# Designing a nanobody against a Cro/Cl family transcriptional regulator

Target, a Cro/Cl family transcriptional regulator: MIKCHLSRLMGDRKLKISDVAESTGINRGTITRLYKETATRVDLEVINKLCEFFDCRIEELFEFIKE

Starting nanobody, numbered sequentially along the chain: QVQLQESGGGLVQPGGSLRLSCAASGRKSDAASMGWFRQAPGKGREFVASILVVNGNTDYTDSVKGRFTISRDNAKNTMYLQMNNLKPEDTATYYCARARSASRYMSERRVDHWGQGTQVTVSS

Modelled complex:
């Protein structure tokens, strides 16, 4: 299972979905689906923009959880 | 190219106050955060405070919490550091900085522009 940590990264910085969308230029719906963990696809460009914005490694944004 | 210019440093007695300013000039900035670092003689440059451009959220190093306040005036493209209850250990060269990331604490490695520095000396 892949866990998306976008909500935690945003919470740590007190950022709203609108703040992230405005700052990164990523579509608000895309941010919303990642935040709510309902996304089934993500573009590599979105991952690049989020990691640059949060100054994080990809493993801080997405975690593969083995059962 | 973006230029950052600090002002407001000086000599002050313990318990006193100073307000540092950082004026940005040049091209439109894509900065996500701005902040202050300081460097005492013979020591590395350390993070002091940061402010997020998008929402004004602030972070501080523990030793200045409750004494220093970072703020930003978007209309003047100027950042401020209000320093109250100053102590001798606050003596340093203070640098304003900007970065394209919204790190919880602004990483020195991610700073893309530095000011020239302003000296703050706290001495009786």
């Amino acid at each position: 299972m892949i866990k998306c940590h976008l909500s935690r990264l945003m919470g740590d910085r007190k950022l709203k979905i609108s703040d992230v969308a405005e700052s990164t230029g990523i579509n608000r719906g895309t941010i919303t689906r990642l935040y709510k963990e309902t996304a089934t696809r993500v573009d590599l460009e979105v991952i690049n923009k989020l990691c640059e914005f949060f100054d994080c490694r990809i493993e801080e944004l997405f975690e593969f959880i083995k059962e | 190219q973006v230029q950052l210019q600090e002002s407001g440093g000086g000599l002050v007695q313990p318990g006193g106050s100073l307000r540092l300013s950082c004026a940005a000039s040049g091209r439109k900035s894509d900065a996500a955060s701005m902040g202050w670092f300081r460097q005492a003689p013979g020591k590395g440059r350390e993070f002091v405070a940061s402010i997020l451009v998008v929402n004004g959220n602030t972070d501080y190093t523990d030793s200045v919490k409750g004494r220093f306040t970072i703020s930003r005036d978007n209309a003047k493209n100027t950042m401020y550091l209000q320093m109250n209850n100053l102590k001798p250990e606050d003596t340093a060269t203070y640098y304003c900085a900007r970065a394209r990331s919204a790190s919880r604490y602004m990483s020195e490695r991610r700073v893309d522009h530095w000011g020239q520095g302003t000296q703050v000396t706290v001495s009786s």

All structures here are models, so every effect on binding is a prediction rather than a measurement.

## The binder's CDR2 and CDR3 loops

The predicted outcome of Asn55Tyr, in CDR2, is a loss of engagement with the target. Neither the starting design nor this variant settles into a reliable pose, so contacts cannot explain why the aromatic ring fares worse than the small amide.

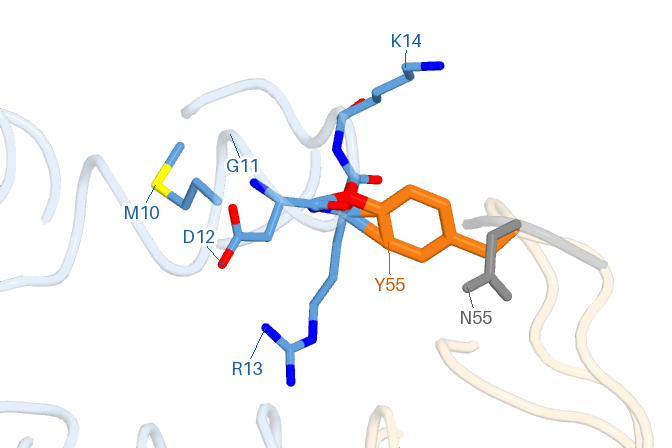
Asn55Tyr near target Asp12, Arg13 and Lys14, with the old binder laid onto the new pose, the old side chain gray, the new one orange and target residues blue. Here and below, any dashes link polar atoms that lie close in one sampled model; the discussion ignores those that don't recur across predictions.

The binder is next altered by Ser101Thr, in CDR3, and its modelled grip stays about as it was. Threonine keeps the hydroxyl and adds a methyl group, but the placement on the target remains uncertain. Serine stays.

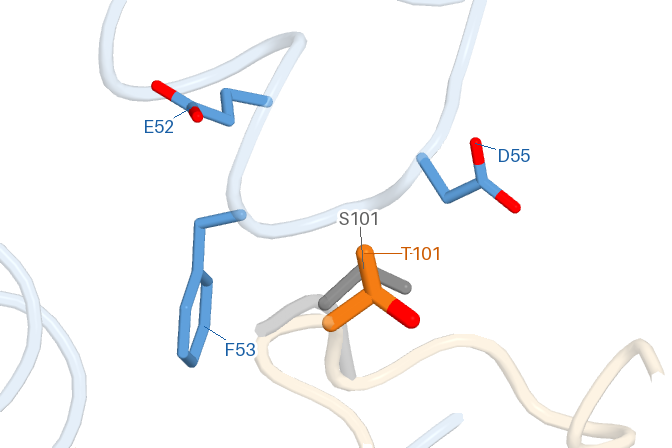
Ser101Thr with target Glu52, Phe53 and Asp55.

Relative to the starting design, Asn55Ala/Arg100Ser/Ser107Thr weakens the predicted association. The variant removes an amide from CDR2 and a positive charge from CDR3. With three changes and still no dependable pose, no single cause can be identified.

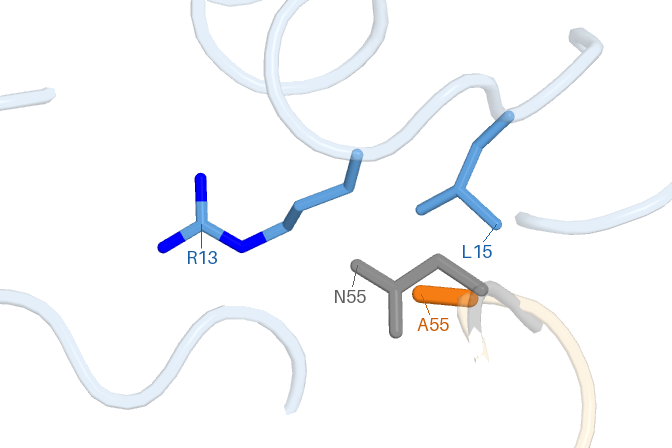
Asn55Ala with target Arg13 and Leu15, the old binder laid onto the new pose.

Predicted binding under Ser103Ala is improved. A credible pose now appears, with this CDR3 alanine resting against target Asp55. Only a hydroxyl has gone, so the site may suit a small nonpolar group that sheds water easily, or alanine may favor a useful loop shape. Ala103 is carried forward.

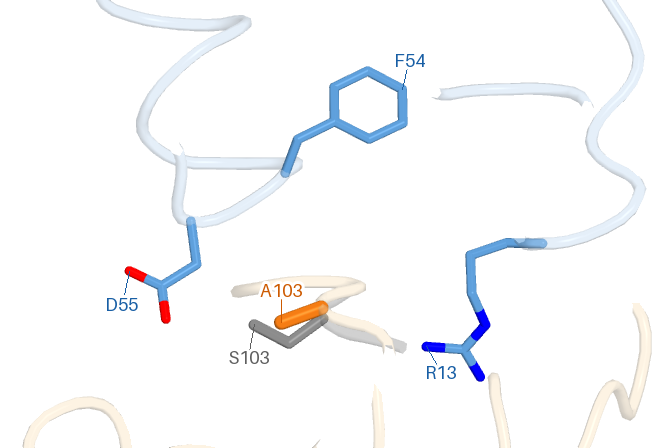
Ser103Ala with target Arg13, Phe54 and Asp55.

## The CDR1 side of the interface

For Ala32His, the computed outcome is an improvement. Alanine touches only target Phe53, whereas histidine keeps that contact and also reaches target Ser23. A flat, polar ring plausibly suits a spot between an aromatic side chain and a hydroxyl. His32 joins the best design so far.

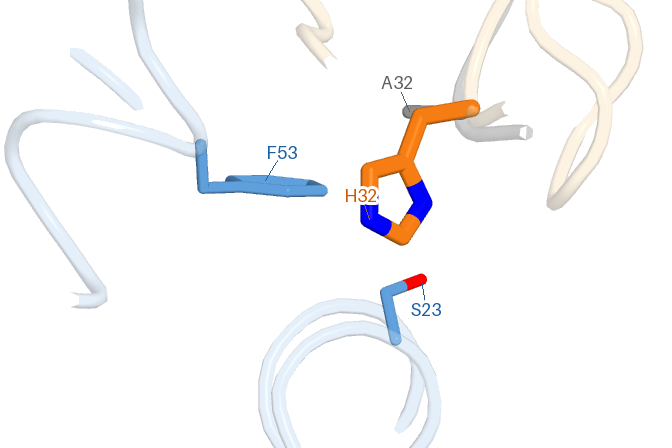
Ala32His with target Ser23 and Phe53.

## Around target Asp19 and Arg13

With Val54Ile in CDR2, the expected grip is essentially unchanged. Valine lies against target Asp19, and the longer isoleucine also touches Glu22. An extra hydrocarbon contact with this acidic helix surface seems to be worth little, and valine is retained.

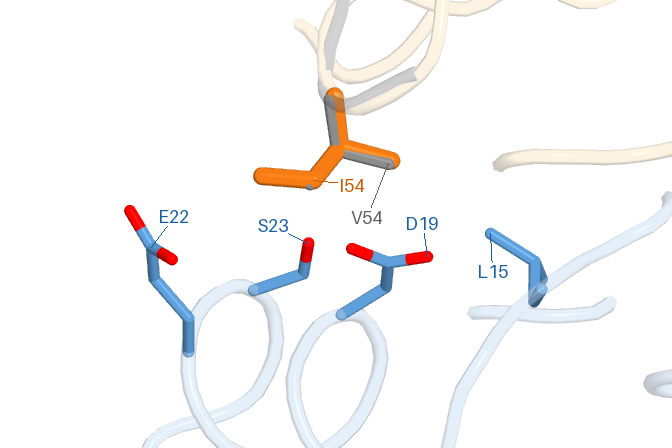
Val54Ile with target Leu15, Asp19, Glu22 and Ser23.

Compared with the best design so far, Arg104Phe greatly weakens the modelled association. The binder's Arg104, in CDR3, lies against target Arg13, and with phenylalanine the pose becomes unreliable. Despite their like charges, arginines can stack while leaving their nitrogens free to hydrogen bond. A rigid, nonpolar ring may be unable to reproduce that arrangement.

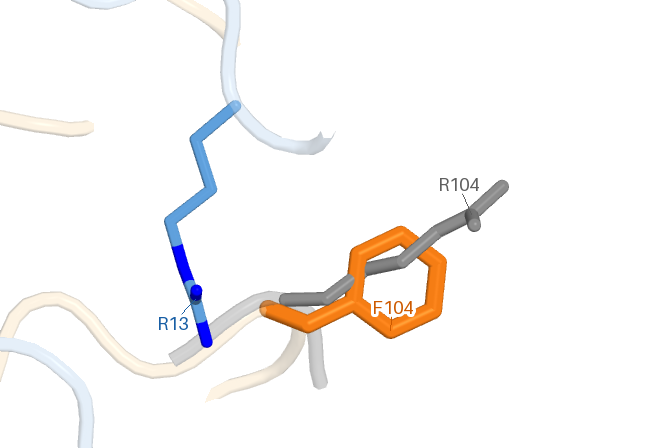
Arg104Phe with target Arg13.

Under Asn57Phe, in CDR2, binding is predicted to improve. Asparagine touches target Arg13 and hydrogen bonds to it. Phenylalanine gives up that bond but lies against both Arg13 and Lys14, while binder Arg104 gains a hydrogen bond to the backbone of target Asp12.

Arginine and lysine have long hydrocarbon stems and positive tips, both good partners for an aromatic face, which may explain the gain. Phe57 is kept.

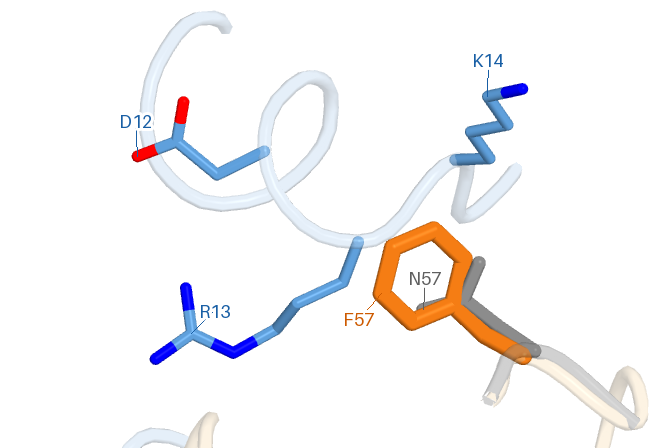
Asn57Phe with target Asp12, Arg13 and Lys14.

The modelled result of Leu52Tyr, also in CDR2, is a loss. Both residues touch target Arg13, so the contacts do not explain the difference. Perhaps the larger ring fits poorly where several binder residues already surround one arginine.

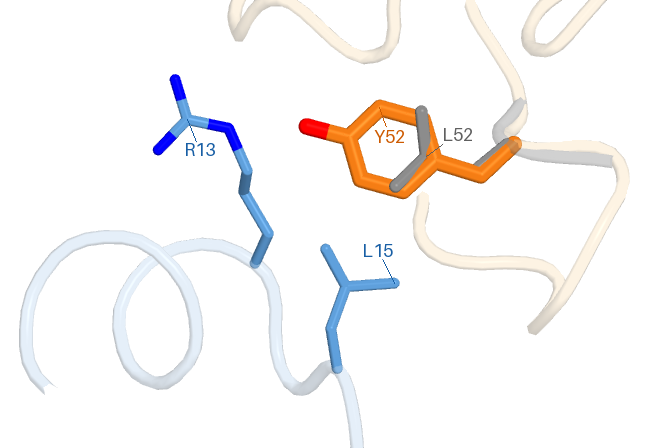
Leu52Tyr with target Arg13 and Leu15.

## Further along CDR3

Glu108Ala leaves the predicted grip much as it was. Neither side chain makes a lasting contact with the target, which is consistent with this charge mattering little. Glutamate stays.

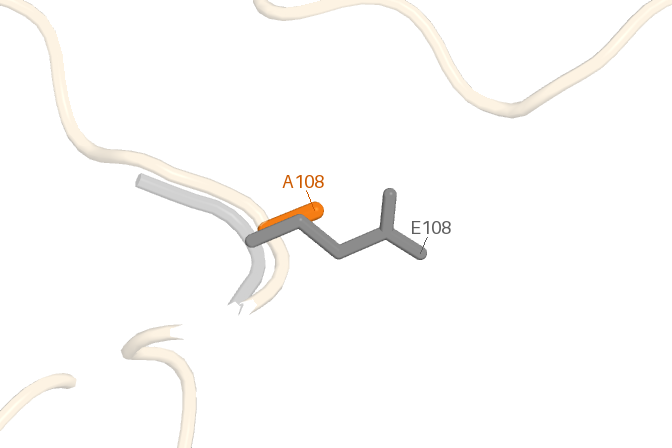
Glu108Ala, with no target residue close enough to be drawn.

Tried again on the best design so far, Ser101Thr does not appreciably alter the computed association. This time the contacts can be read: serine and threonine both sit against target Asp55. The added methyl finds no new partner, and serine remains.

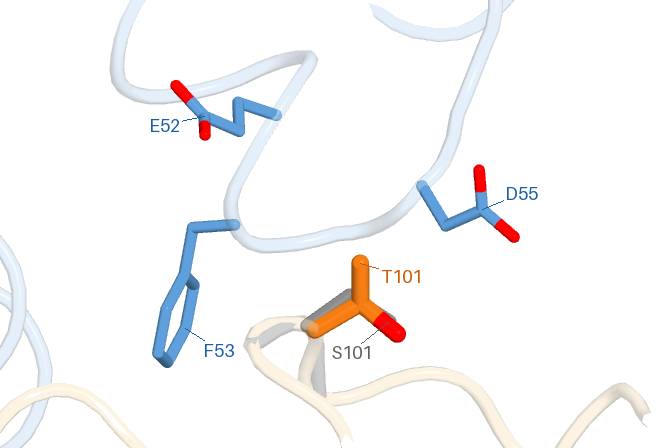
Ser101Thr beside target Glu52, Phe53 and Asp55.

## Across the loops

Predicted binding under Val54Lys/Asn55Asp/Ser101Thr is severely impaired. The pose is no longer reliable, and since Ser101Thr is neutral alone, suspicion falls on the CDR2 pair.

Binder Asn55 hydrogen bonds to the backbone of target Arg13 and Lys14. Aspartate has a similar shape but cannot donate a hydrogen bond to a backbone carbonyl. Lysine at 54 might seem a good match for target Asp19, yet it does not rescue this variant. The two effects cannot be separated.

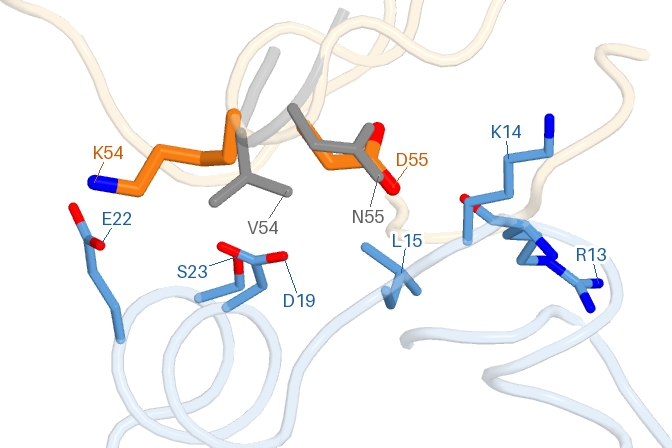
Asn55Asp and Val54Lys with target Arg13, Lys14, Asp19 and Glu22, the variant laid onto the earlier design's pose.

The computed outcome of Phe57Tyr/Ser101Arg/Ala102Thr is a large loss. Again no convincing pose remains. Binder Ala102 normally touches target Phe53, and its backbone hydrogen bonds to Arg13 and to the Phe53 backbone.

Threonine brings a hydroxyl to that aromatic contact, arginine adds bulk next door, and tyrosine adds a hydroxyl to the ring covering target Arg13 and Lys14. Any of these could be responsible.

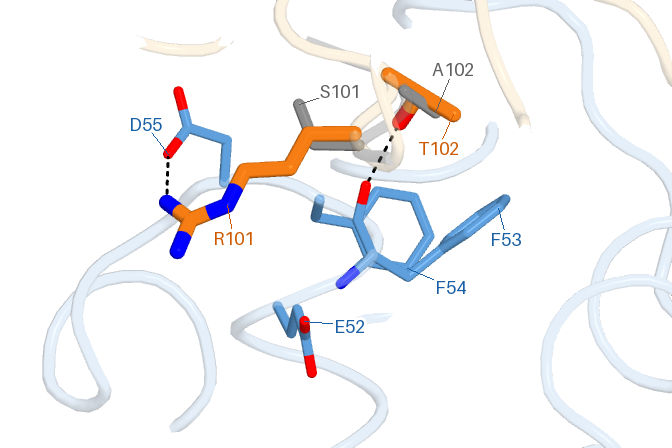
Ala102Thr and Ser101Arg with target Glu52, Phe53, Phe54 and Asp55.

The binder is then altered by Leu52Ile/Val54Ile/Ala102Val, and its predicted grip tightens. The isoleucines keep their predecessors' partners, target Arg13 for position 52 and Asp19 for position 54. Val102 preserves both backbone hydrogen bonds and now touches target Phe54 as well as Phe53.

Fuller hydrophobic packing on the two rings is an attractive explanation, especially as Val54Ile alone made little difference earlier, but no variant isolates it. All three changes are carried forward.

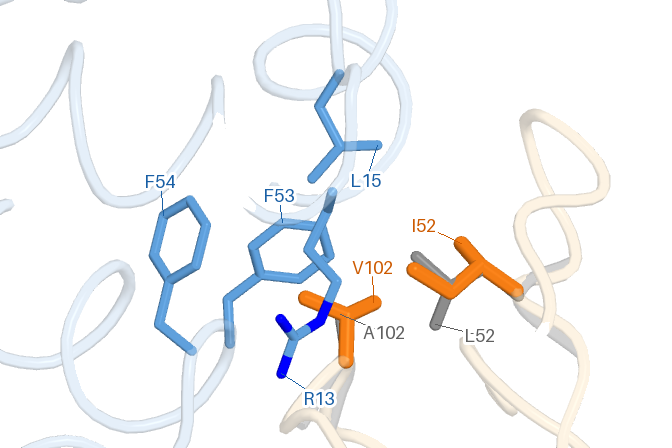
Ala102Val and Leu52Ile with target Arg13, Leu15, Phe53 and Phe54.

Relative to the best design so far, His32Leu/Ile52Leu/Phe57Ile sharply weakens the expected association. Leu32 keeps target Phe53 but loses Ser23, Ile57 keeps Lys14 but loses Arg13, and Leu52 still touches Arg13. Binder Ser101 also comes away from target Asp55.

A new salt bridge between binder Asp59 and target Arg13 does not make up the difference. The loss plausibly reflects removing two rings that each span two target residues, though their shares are unknown.

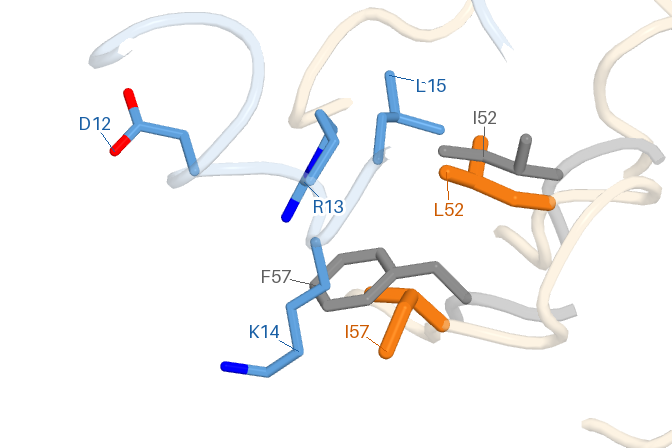
Phe57Ile and Ile52Leu with target Asp12, Arg13, Lys14 and Leu15.

Under Ile52Glu/Phe57Trp/Arg110Glu, modelled binding is heavily impaired. The variant has no trustworthy pose. Binder Arg110, in CDR3, touches target Asp55 and forms a salt bridge with it, so glutamate would turn attraction into repulsion. Glu52 also puts a charge where hydrocarbon meets target Arg13, and tryptophan may be too large at 57. None of these explanations is tested alone.

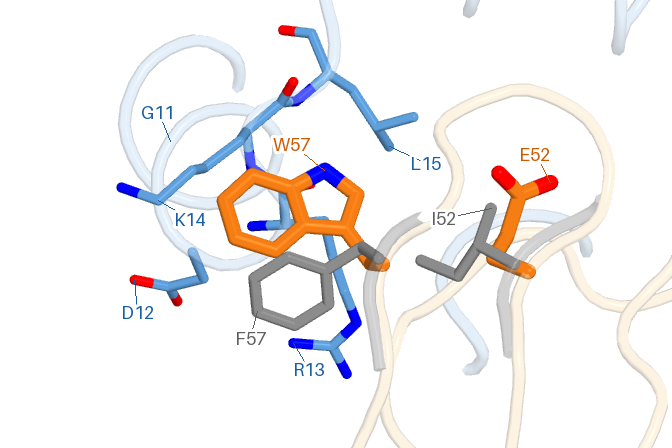
Phe57Trp and Ile52Glu with target Asp12, Arg13, Lys14 and Leu15, the variant laid onto the earlier design's pose.

## The whole interface

The best design overall carries Ala32His/Leu52Ile/Val54Ile/Asn57Phe/Ala102Val/Ser103Ala. It is predicted to bind far better than the starting design, with a confidently modelled interface.

Its sequence is: QVQLQESGGGLVQPGGSLRLSCAASGRKSDAHSMGWFRQAPGKGREFVASIIVINGFTDYTDSVKGRFTISRDNAKNTMYLQMNNLKPEDTATYYCARARSVARYMSERRVDHWGQGTQVTVSS

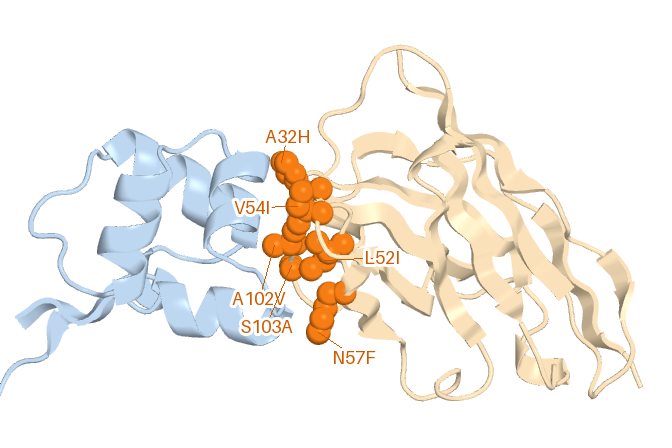
The final complex, with the target pale blue, the binder pale orange and side chains that differ from the start shown as orange spheres.

The predictions favor a binder that surrounds target Arg13 and Lys14. That means phenylalanine at binder position 57, a branched aliphatic residue at 52, arginine at 104, and asparagine at 55 to hydrogen bond with the target backbone. Valine or isoleucine at 54 suits the neighboring contact with target Asp19.

Along target Phe53, Phe54 and Asp55, the models favor histidine at binder position 32, reaching across to target Ser23, and a compact hydrophobic residue at 102 with its backbone hydrogen bonds intact. Target Asp55 is met by serine or threonine at 101, alanine at 103 and a positive charge at 110.

The predictions argue against tyrosine at 52 and phenylalanine at 104. With less certainty, because these changes come only in combinations, they also discourage acidic residues at 52, 55 and 110, long basic ones at 54 and 101, threonine at 102, and replacing His32 or Phe57.